# Varying a minibinder against a DUF1905 domain-containing protein

The starting design was a helical minibinder of 94 residues, modelled against a DUF1905 domain-containing protein. All structures and binding effects described here were computed, and none was measured experimentally.

Target sequence: MRFTFTNELWRWAARRELWTFVTLSPEADDQIVAMVGDMTNGWGSIRVDARVGQTSFRTSIFPAGDQGAYVLPVKRAVRDAEGLELGVRVTAEIVLVDF

Starting binder sequence: SEAMRILAKVHRLMMHFDDKAAKKFSSYLSQLLGILGGNKEMVRLINELGSTYSKVRKVVKEKDSDKSEDKFFKYFAKLYDTMQELYQAVEANQ

Co-folded model of the target and the binder:
């Protein structure tokens, strides 16, 4: 099952150096919660295959309680390949791996 | 339940690794041990959660590199997986 969303690239405040996430849109988050909520409790990470622009990568999404949604890491290699800066709107496609 | 409420507070801290967050994290785990200490599996999971949190804290302080980024997300995923396992164990135990 493929989920597409767009949101801003934001800096994770817990680290002084640049590590970034994109929060899932409310629609994509609701769909994922509904799917995994029948199988799990929604407290763990979920493995995904992700694509941003022309770059594909495997990672996990994390249920960030203070964000109210899952968050997708966008690592430095992906940012560099796609020329991403903080605060830009990023469109991502994800596919859940073990579902 | 009181255990479930504490688990929710722990979960909200899992993206925070500063000293204040760490003190709260440790305090909540101590409270969970007080409630759940009679169950060997839950004690094991609580201890594993604390250990994994400490590992993530160490990685957060490492010099930035592609290797430290990958190492962080490996331990970060394990932290969330351990939390999910603990939640499931508590839920199953009423």
């Amino acid at each position: 099952m493929r989920f597409t969303f767009t949101n801003e690239l934001w800096r994770w405040a817990a680290r002084r150096e640049l590590w970034t996430f994109v929060t899932l849109s409310p629609e994509a988050d609701d769909q994922i919660v509904a799917m995994v909520g029948d199988m799990t409790n929604g407290w763990g990470s979920i493995r995904v295959d992700a694509r941003v622009g022309q770059t594909s990568f495997r990672t996990s999404i994390f249920p960030a309680g203070d964000q109210g949604a899952y968050v997708l890491p966008v690592k430095r290699a992906v940012r560099d390949a796609e020329g991403l800066e903080l605060g830009v709107r990023v469109t991502a496609e994800i596919v859940l791996v073990d579902f | 339940s009181e255990a479930m409420r504490i688990l929710a507070k722990v979960h909200r801290l899992m993206m925070h690794f500063d000293d204040k967050a760490a003190k709260k994290f440790s305090s909540y785990l101590s409270q969970l041990l007080g409630i759940l200490g009679g169950n060997k599996e839950m004690v094991r999971l609580i201890n594993e959660l604390g250990s994994t949190y400490s590992k993530v804290r160490k990685v957060v302080k490492e010099k930035d590199s592609d290797k430290s980024e990958d190492k962080f997300f490996k331990y970060f995923a394990k932290l969330y997986d351990t939390m999910q396992e603990l939640y499931q164990a508590v839920e199953a135990n009423q």

The binder's fourth helix formed most of the interface, running from target W12 and W19 past F62 to the loop bearing W43. Its first helix also met target W43, and the following loop reached target W12. Binder D64, D66 and D70 formed salt bridges with a basic patch made of target R15, K75 and R76.

Each round changed the binder and compared the result with the reference, the best design up to that point.

## Round 1: Y80F/Y87A

In the fourth helix, Y80 lay against target G44, S45, F62 and P63, and Y87 against target N41 and W43. Replacing both was predicted to be advantageous, and the variant became the reference. F80 kept all but the S45 contact, while A87 still reached target W43. Less bulk beside that loop may have helped, although this round did not separate the changes.

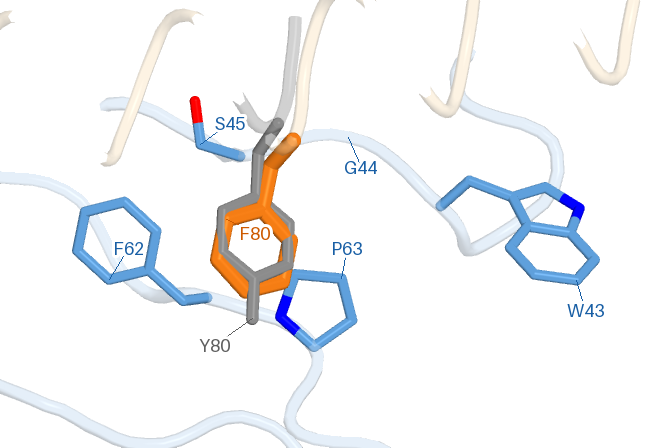
Y80F near target G44, S45, F62 and P63, with the old side chain gray, the new one orange and target residues blue. The close-ups each come from a single predicted structure, whose polar contacts are dashed; the text goes by what most predictions agree on, which may be fewer bonds.

## Round 2: H11T/F76N

H11, in the first helix, touched target W43, P63 and G65 and hydrogen-bonded to the P63 backbone. F76, in the fourth, rested on target F62. The pair was predicted to be damaging and was dropped. N76 still met target F62, but T11 retained only target W43, suggesting that threonine was too short for its site.

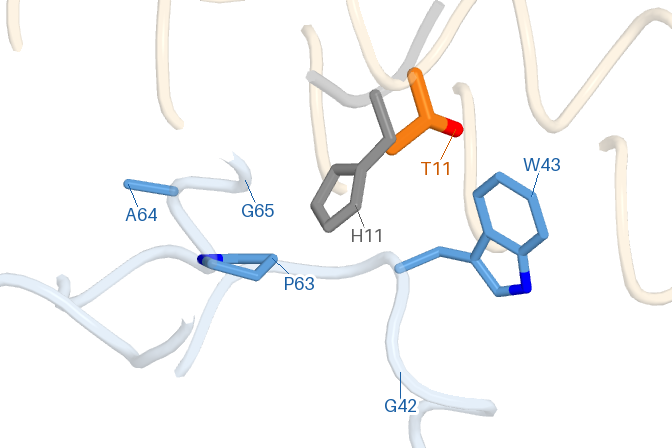
H11T beside target W43, P63 and G65.

## Round 3: M83Y

M83 leaned on target W43 from the fourth helix. Tyrosine here was predicted to be damaging, so methionine stayed. Y83 touched the same tryptophan, but binder L7 lost contact with it. The rigid ring may have crowded a spot shared by two helices.

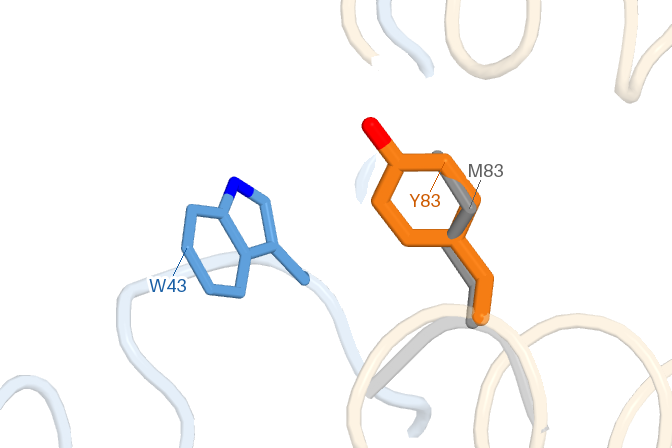
M83Y next to target W43.

## Round 4: A8I/Q84I

A8, in the first helix, only grazed target W43. Q84, in the fourth, touched target T40, W43 and G44, with hydrogen bonds to N41 and G44. The predicted effect was damaging, and the reference stood. I8 gained packing against target W43, but I84 lost that contact and both bonds, perhaps because a β-branched side chain fitted the loop poorly.

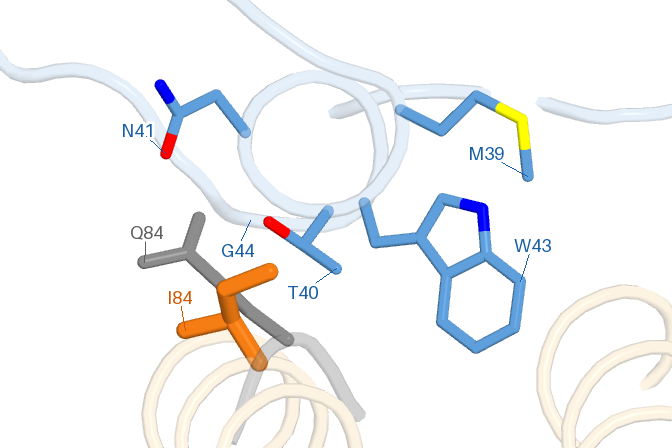
Q84I among target T40, N41, W43 and G44.

## Round 5: H16F/F72I

Binder loop residue H16 hydrogen-bonded to target D66, and F72, in the fourth helix, lay against target W12 and W19. These changes were predicted to be tolerated, though neither was carried forward. F16 replaced the bond with packing, while I72 kept both tryptophans and added target R15. An aromatic ring thus seemed dispensable at position 72.

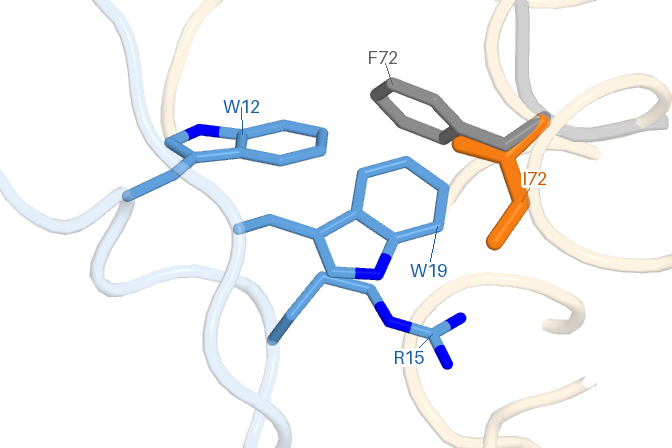
F72I with target W12, R15 and W19.

## Round 6: H11T

This time H11, with its contacts to target W43, P63 and G65, was changed alone. Threonine was predicted to be damaging and was discarded. It again lost target P63 and G65, including the backbone hydrogen bond. This change could therefore explain round 2 without any harm from F76N.

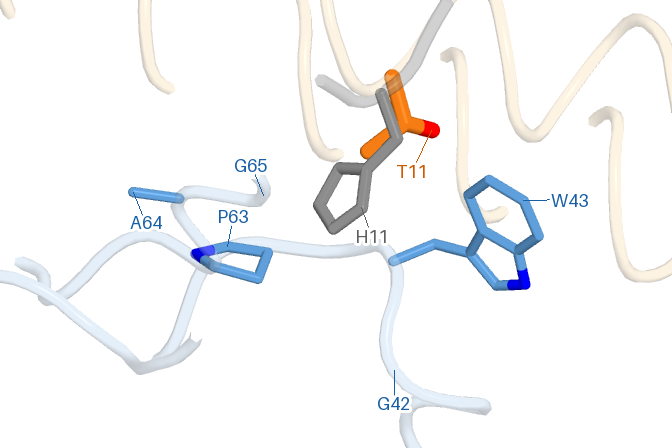
H11T facing target W43, P63, A64 and G65.

## Round 7: R12Y/F80M

R12, in the first helix, brushed target G65 and D66, while F80 covered target G44, F62 and P63. Together the replacements were predicted to be damaging, leaving the reference in place. Y12 settled against target D66, and M80 gained target S45 but lost F62. Losing the contact between aromatic rings was a plausible cause, though R12Y may have contributed.

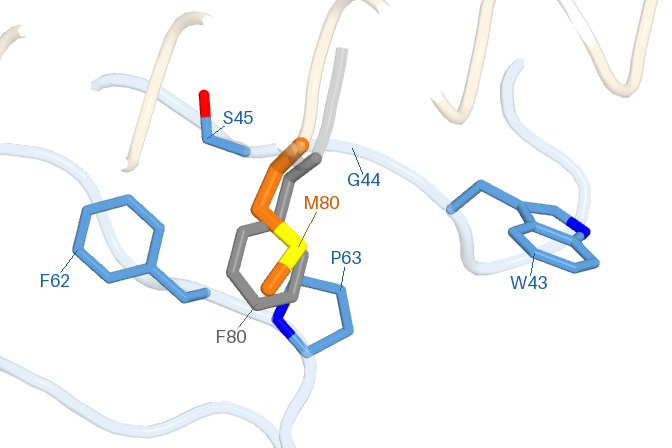
F80M near target G44, S45, F62 and P63.

## Round 8: H11Y

Tyrosine replaced the histidine that spanned target W43, P63 and G65. It was predicted to be tolerated, and the reference kept histidine. Y11 preserved those contacts and the bond to the target P63 backbone. Set beside threonine, this suggested that the site suited a ring able to donate a hydrogen bond.

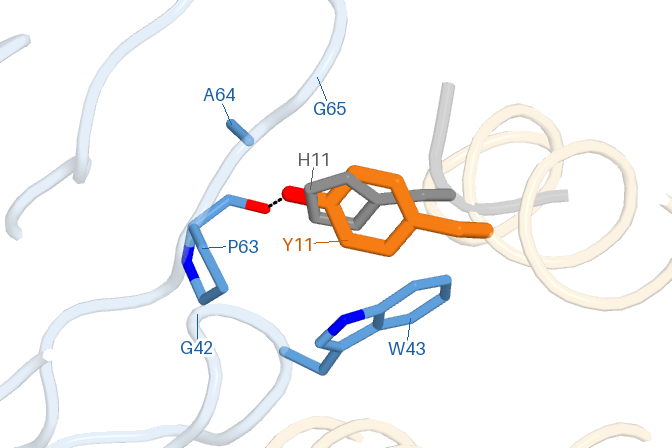
H11Y beside target W43, P63 and G65.

## Round 9: F76K/Q84A

F76 touched target F62, and Q84 packed and hydrogen-bonded along the target loop from T40 to G44. The predicted effect was neutral, so neither change was kept. K76 still met target F62, probably through the hydrocarbon part of its side chain, while A84 touched only target W43. The glutamine's bonds seemed dispensable, unless new binder contacts with target R16 compensated.

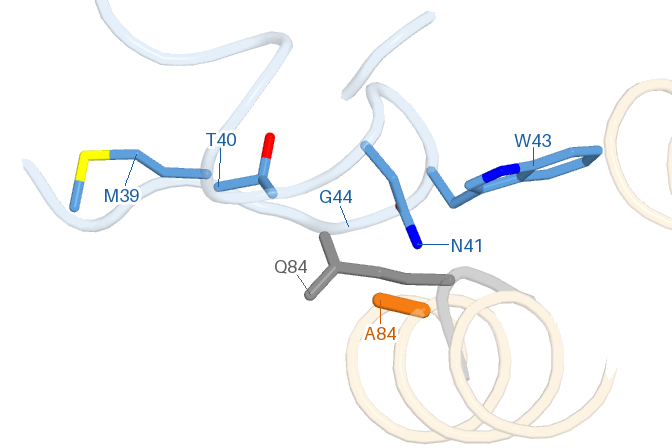
Q84A with target T40, N41, W43 and G44.

## Round 10: K63L/A87G

K63, in a binder loop, had marginal contact with target R15, and A87 sat against target W43. The pair was predicted to be tolerated and did not displace the reference. G87 largely let go of the target, while L63 bonded to target R15 through its backbone. The alanine's contact may have mattered little.

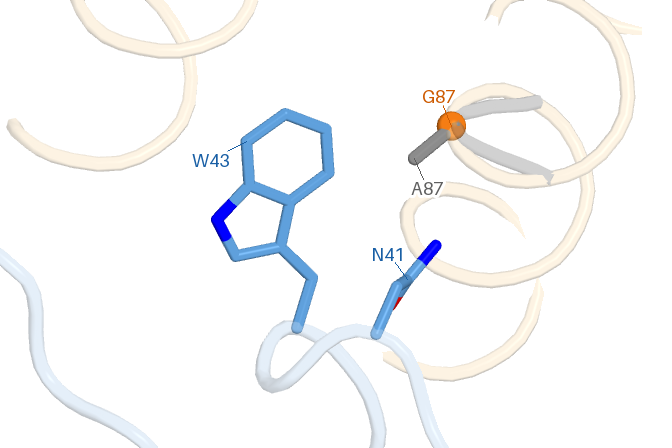
A87G near target N41 and W43.

## Round 11: E69L/F80L

E69, early in the fourth helix, lay against target W19 and K75, and F80 against target G44, F62 and P63. The two leucines were predicted to be damaging and were set aside. Both kept those partners, and L69 added target L18, but binder M15 lost its bond to target W12 and its contact with F21. Removing a negative charge near target K75, or the ring at binder position 80, could have been responsible.

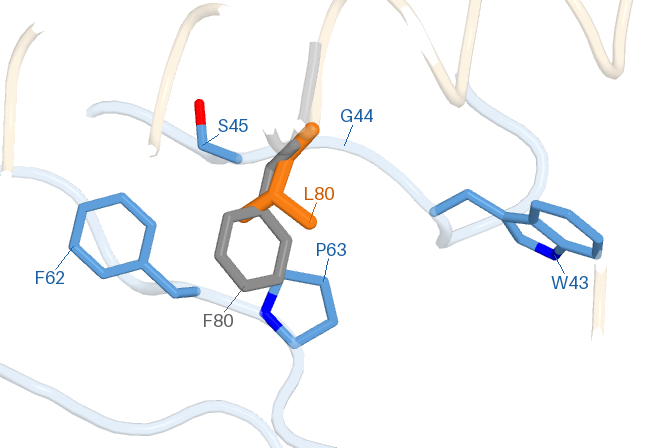
F80L beside target G44, F62 and P63.

## Round 12: F72Y/F76H

F72 contacted target W12 and W19, and F76, one turn along, contacted target F62. Making both rings more polar was predicted to be severely damaging, and the reference was retained. Y72 kept both tryptophans, whereas H76 scarcely reached target F62. Weaker packing or the cost of burying a hydroxyl might explain the drop. Polarity at position 76 alone seemed insufficient, given the result with lysine.

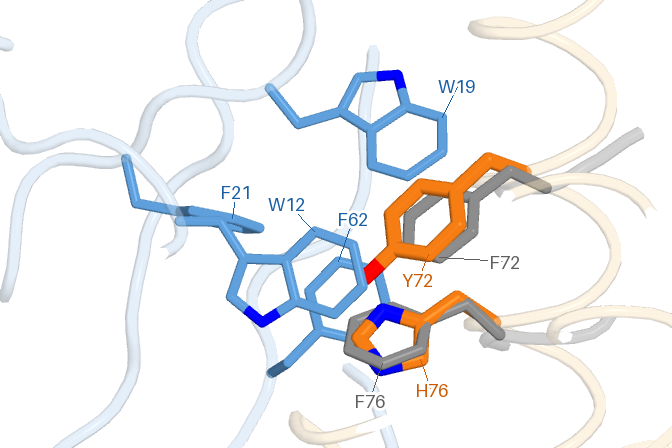
F72Y/F76H among target W12, W19, F21 and F62.

## Round 13: F73L

Binder F73, in the fourth helix, nestled against target F62, P73 and K75. Leucine was predicted to be advantageous and entered the reference. It held the same partners, and neighbouring F72 gained target F21. The smaller hydrophobic side chain may have let the helix seat more comfortably.

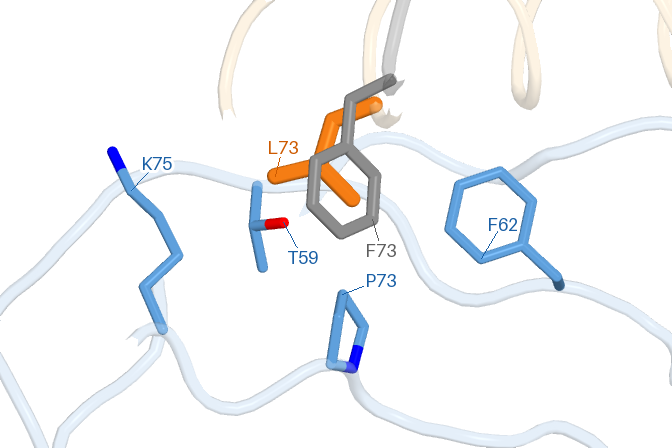
F73L with target T59, F62, P73 and K75.

## Round 14: F72L/E91L

F72 now touched target W12, W19 and F21, while E91, near the binder's C terminus, had no consistent partner. This combination was predicted to be advantageous, and both changes were carried forward. L72 kept the tryptophans, and L91 only skimmed target N41. Binder V59, V60 and E62 lost backbone bonds to target R15, as V60 bonded to target R16 and binder S68 to target R15. That rearrangement may have helped, but neither change could be credited alone.

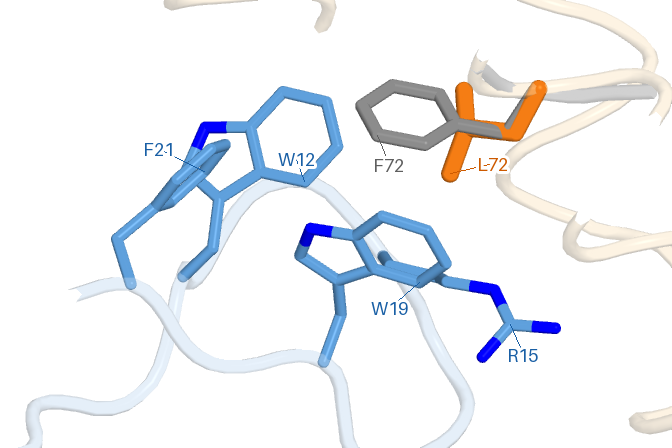
F72L near target W12, R15, W19 and F21.

## Round 15: E69Q/Q84F

E69 touched target W19 and K75 and bonded to the target R76 backbone, while Q84 met target T40, W43 and G44. Changing both was predicted to be damaging, so the reference held. F84 added target M39, but Q69 lost the backbone bond. The missing charge and bond, or excess bulk at position 84, may have outweighed the extra packing.

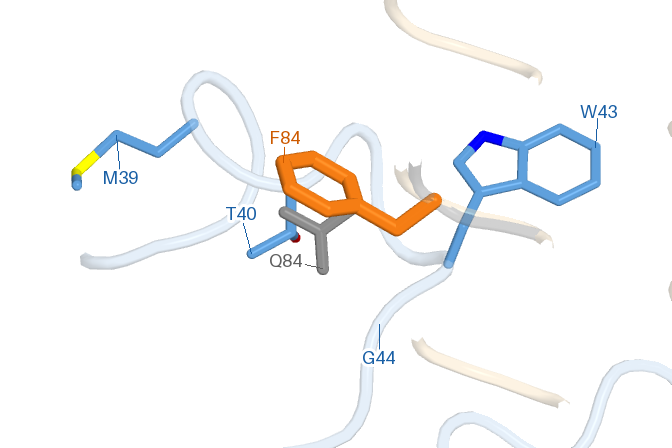
Q84F beside target M39, T40, W43 and G44.

## Round 16: L72M

L72 rested against target W12 and W19. A swap to methionine was predicted to be damaging, and leucine remained. M72 touched the same residues, so the contacts did not explain the difference.

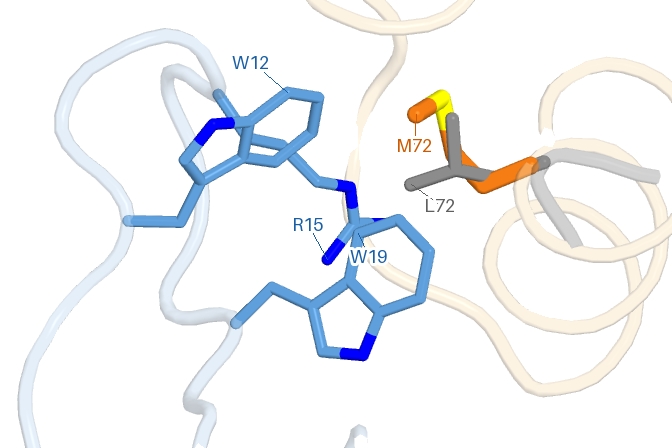
L72M with target W12, R15 and W19.

## Round 17: M15F

From the loop after the first helix, M15 touched target W12, F21, A64 and D66, with its backbone bonded to W12. Phenylalanine was predicted to be tolerated but was not adopted. It kept the bond, lost target D66 and added target F62, P63 and V71. The site apparently had room for a ring without rewarding the wider contact.

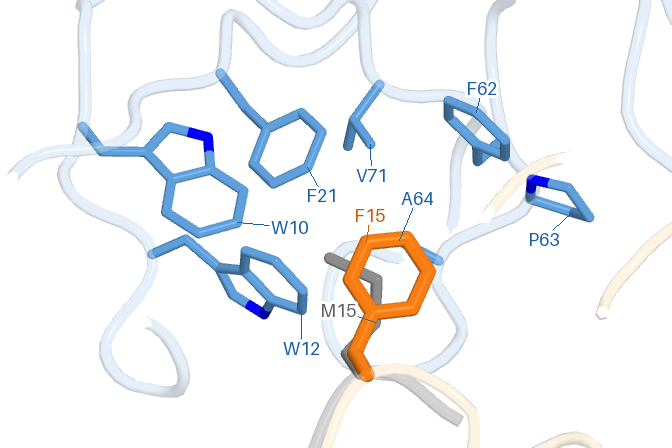
M15F among target W12, F21, F62, P63, A64 and V71.

## Round 18: F80Y

F80, lying on target G44, F62 and P63, was returned to tyrosine. The predicted effect was neutral, and phenylalanine stayed. Y80 had the same partners, so the hydroxyl seemed unimportant. This pointed to Y87A as the likelier source of the gain in round 1, although the surrounding design had since changed.

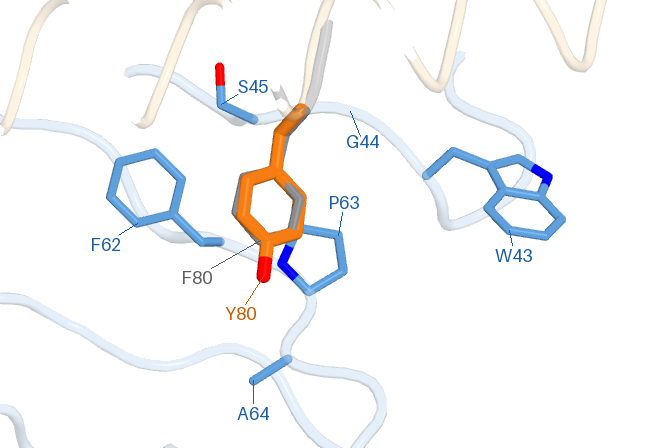
F80Y near target G44, F62 and P63.

## Round 19: M83A

M83, still against target W43, was shortened to alanine. The change was predicted to be advantageous and was kept. A83 hardly reached the tryptophan, but binder A8 now packed against it, and H11 moved its hydrogen bond from the backbone of target P63 to that of W43. Together with M83Y, this suggested that less bulk here let the tryptophan settle against the first helix.

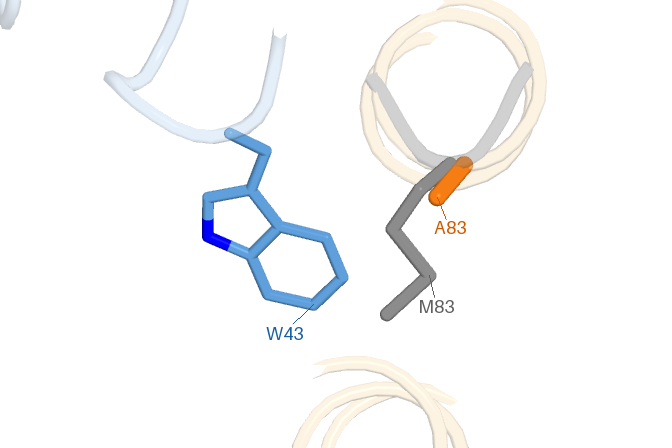
M83A next to target W43.

## The resulting design: F72L/F73L/Y80F/M83A/Y87A/E91L

The variant from round 19 ranked highest in the series. Its predicted binding was far better than that of the start, and its interface was modelled with confidence.

Final binder sequence: SEAMRILAKVHRLMMHFDDKAAKKFSSYLSQLLGILGGNKEMVRLINELGSTYSKVRKVVKEKDSDKSEDKLLKYFAKLFDTAQELAQAVLANQ

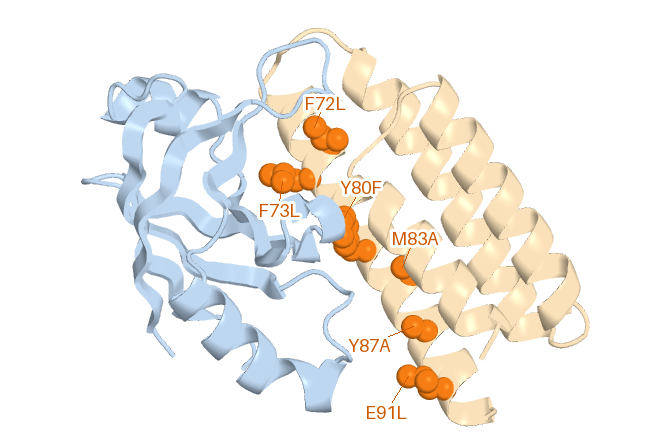
The final complex, with the target pale blue, the binder pale orange and side chains that differ from the start as orange spheres.

## What this target wants from a binder

The predictions favor a hydrophobic helix face across target W12, W19 and F62. Leucine suits binder positions 72 and 73, and phenylalanine or tyrosine suits 80. Position 76 appears to need enough reach to meet target F62, while 15 accepts methionine or phenylalanine.

Around target W43, they favor leaving room, with alanine at binder position 83 and probably a small residue at 87. The first helix can then pack against the tryptophan through M4, L7, A8 and position 11, where histidine or tyrosine also reaches target P63. Acidic binder residues 64, 66 and 70 complement the target's basic patch, although they were never varied.

The clearest things to avoid in the binder are threonine at 11, tyrosine at 83 and methionine at 72, along with the F72Y/F76H combination. With less certainty, because the changes came in pairs, the predictions also disfavor removing the ring at 80, neutralizing E69 or placing a bulky hydrophobic residue at 84.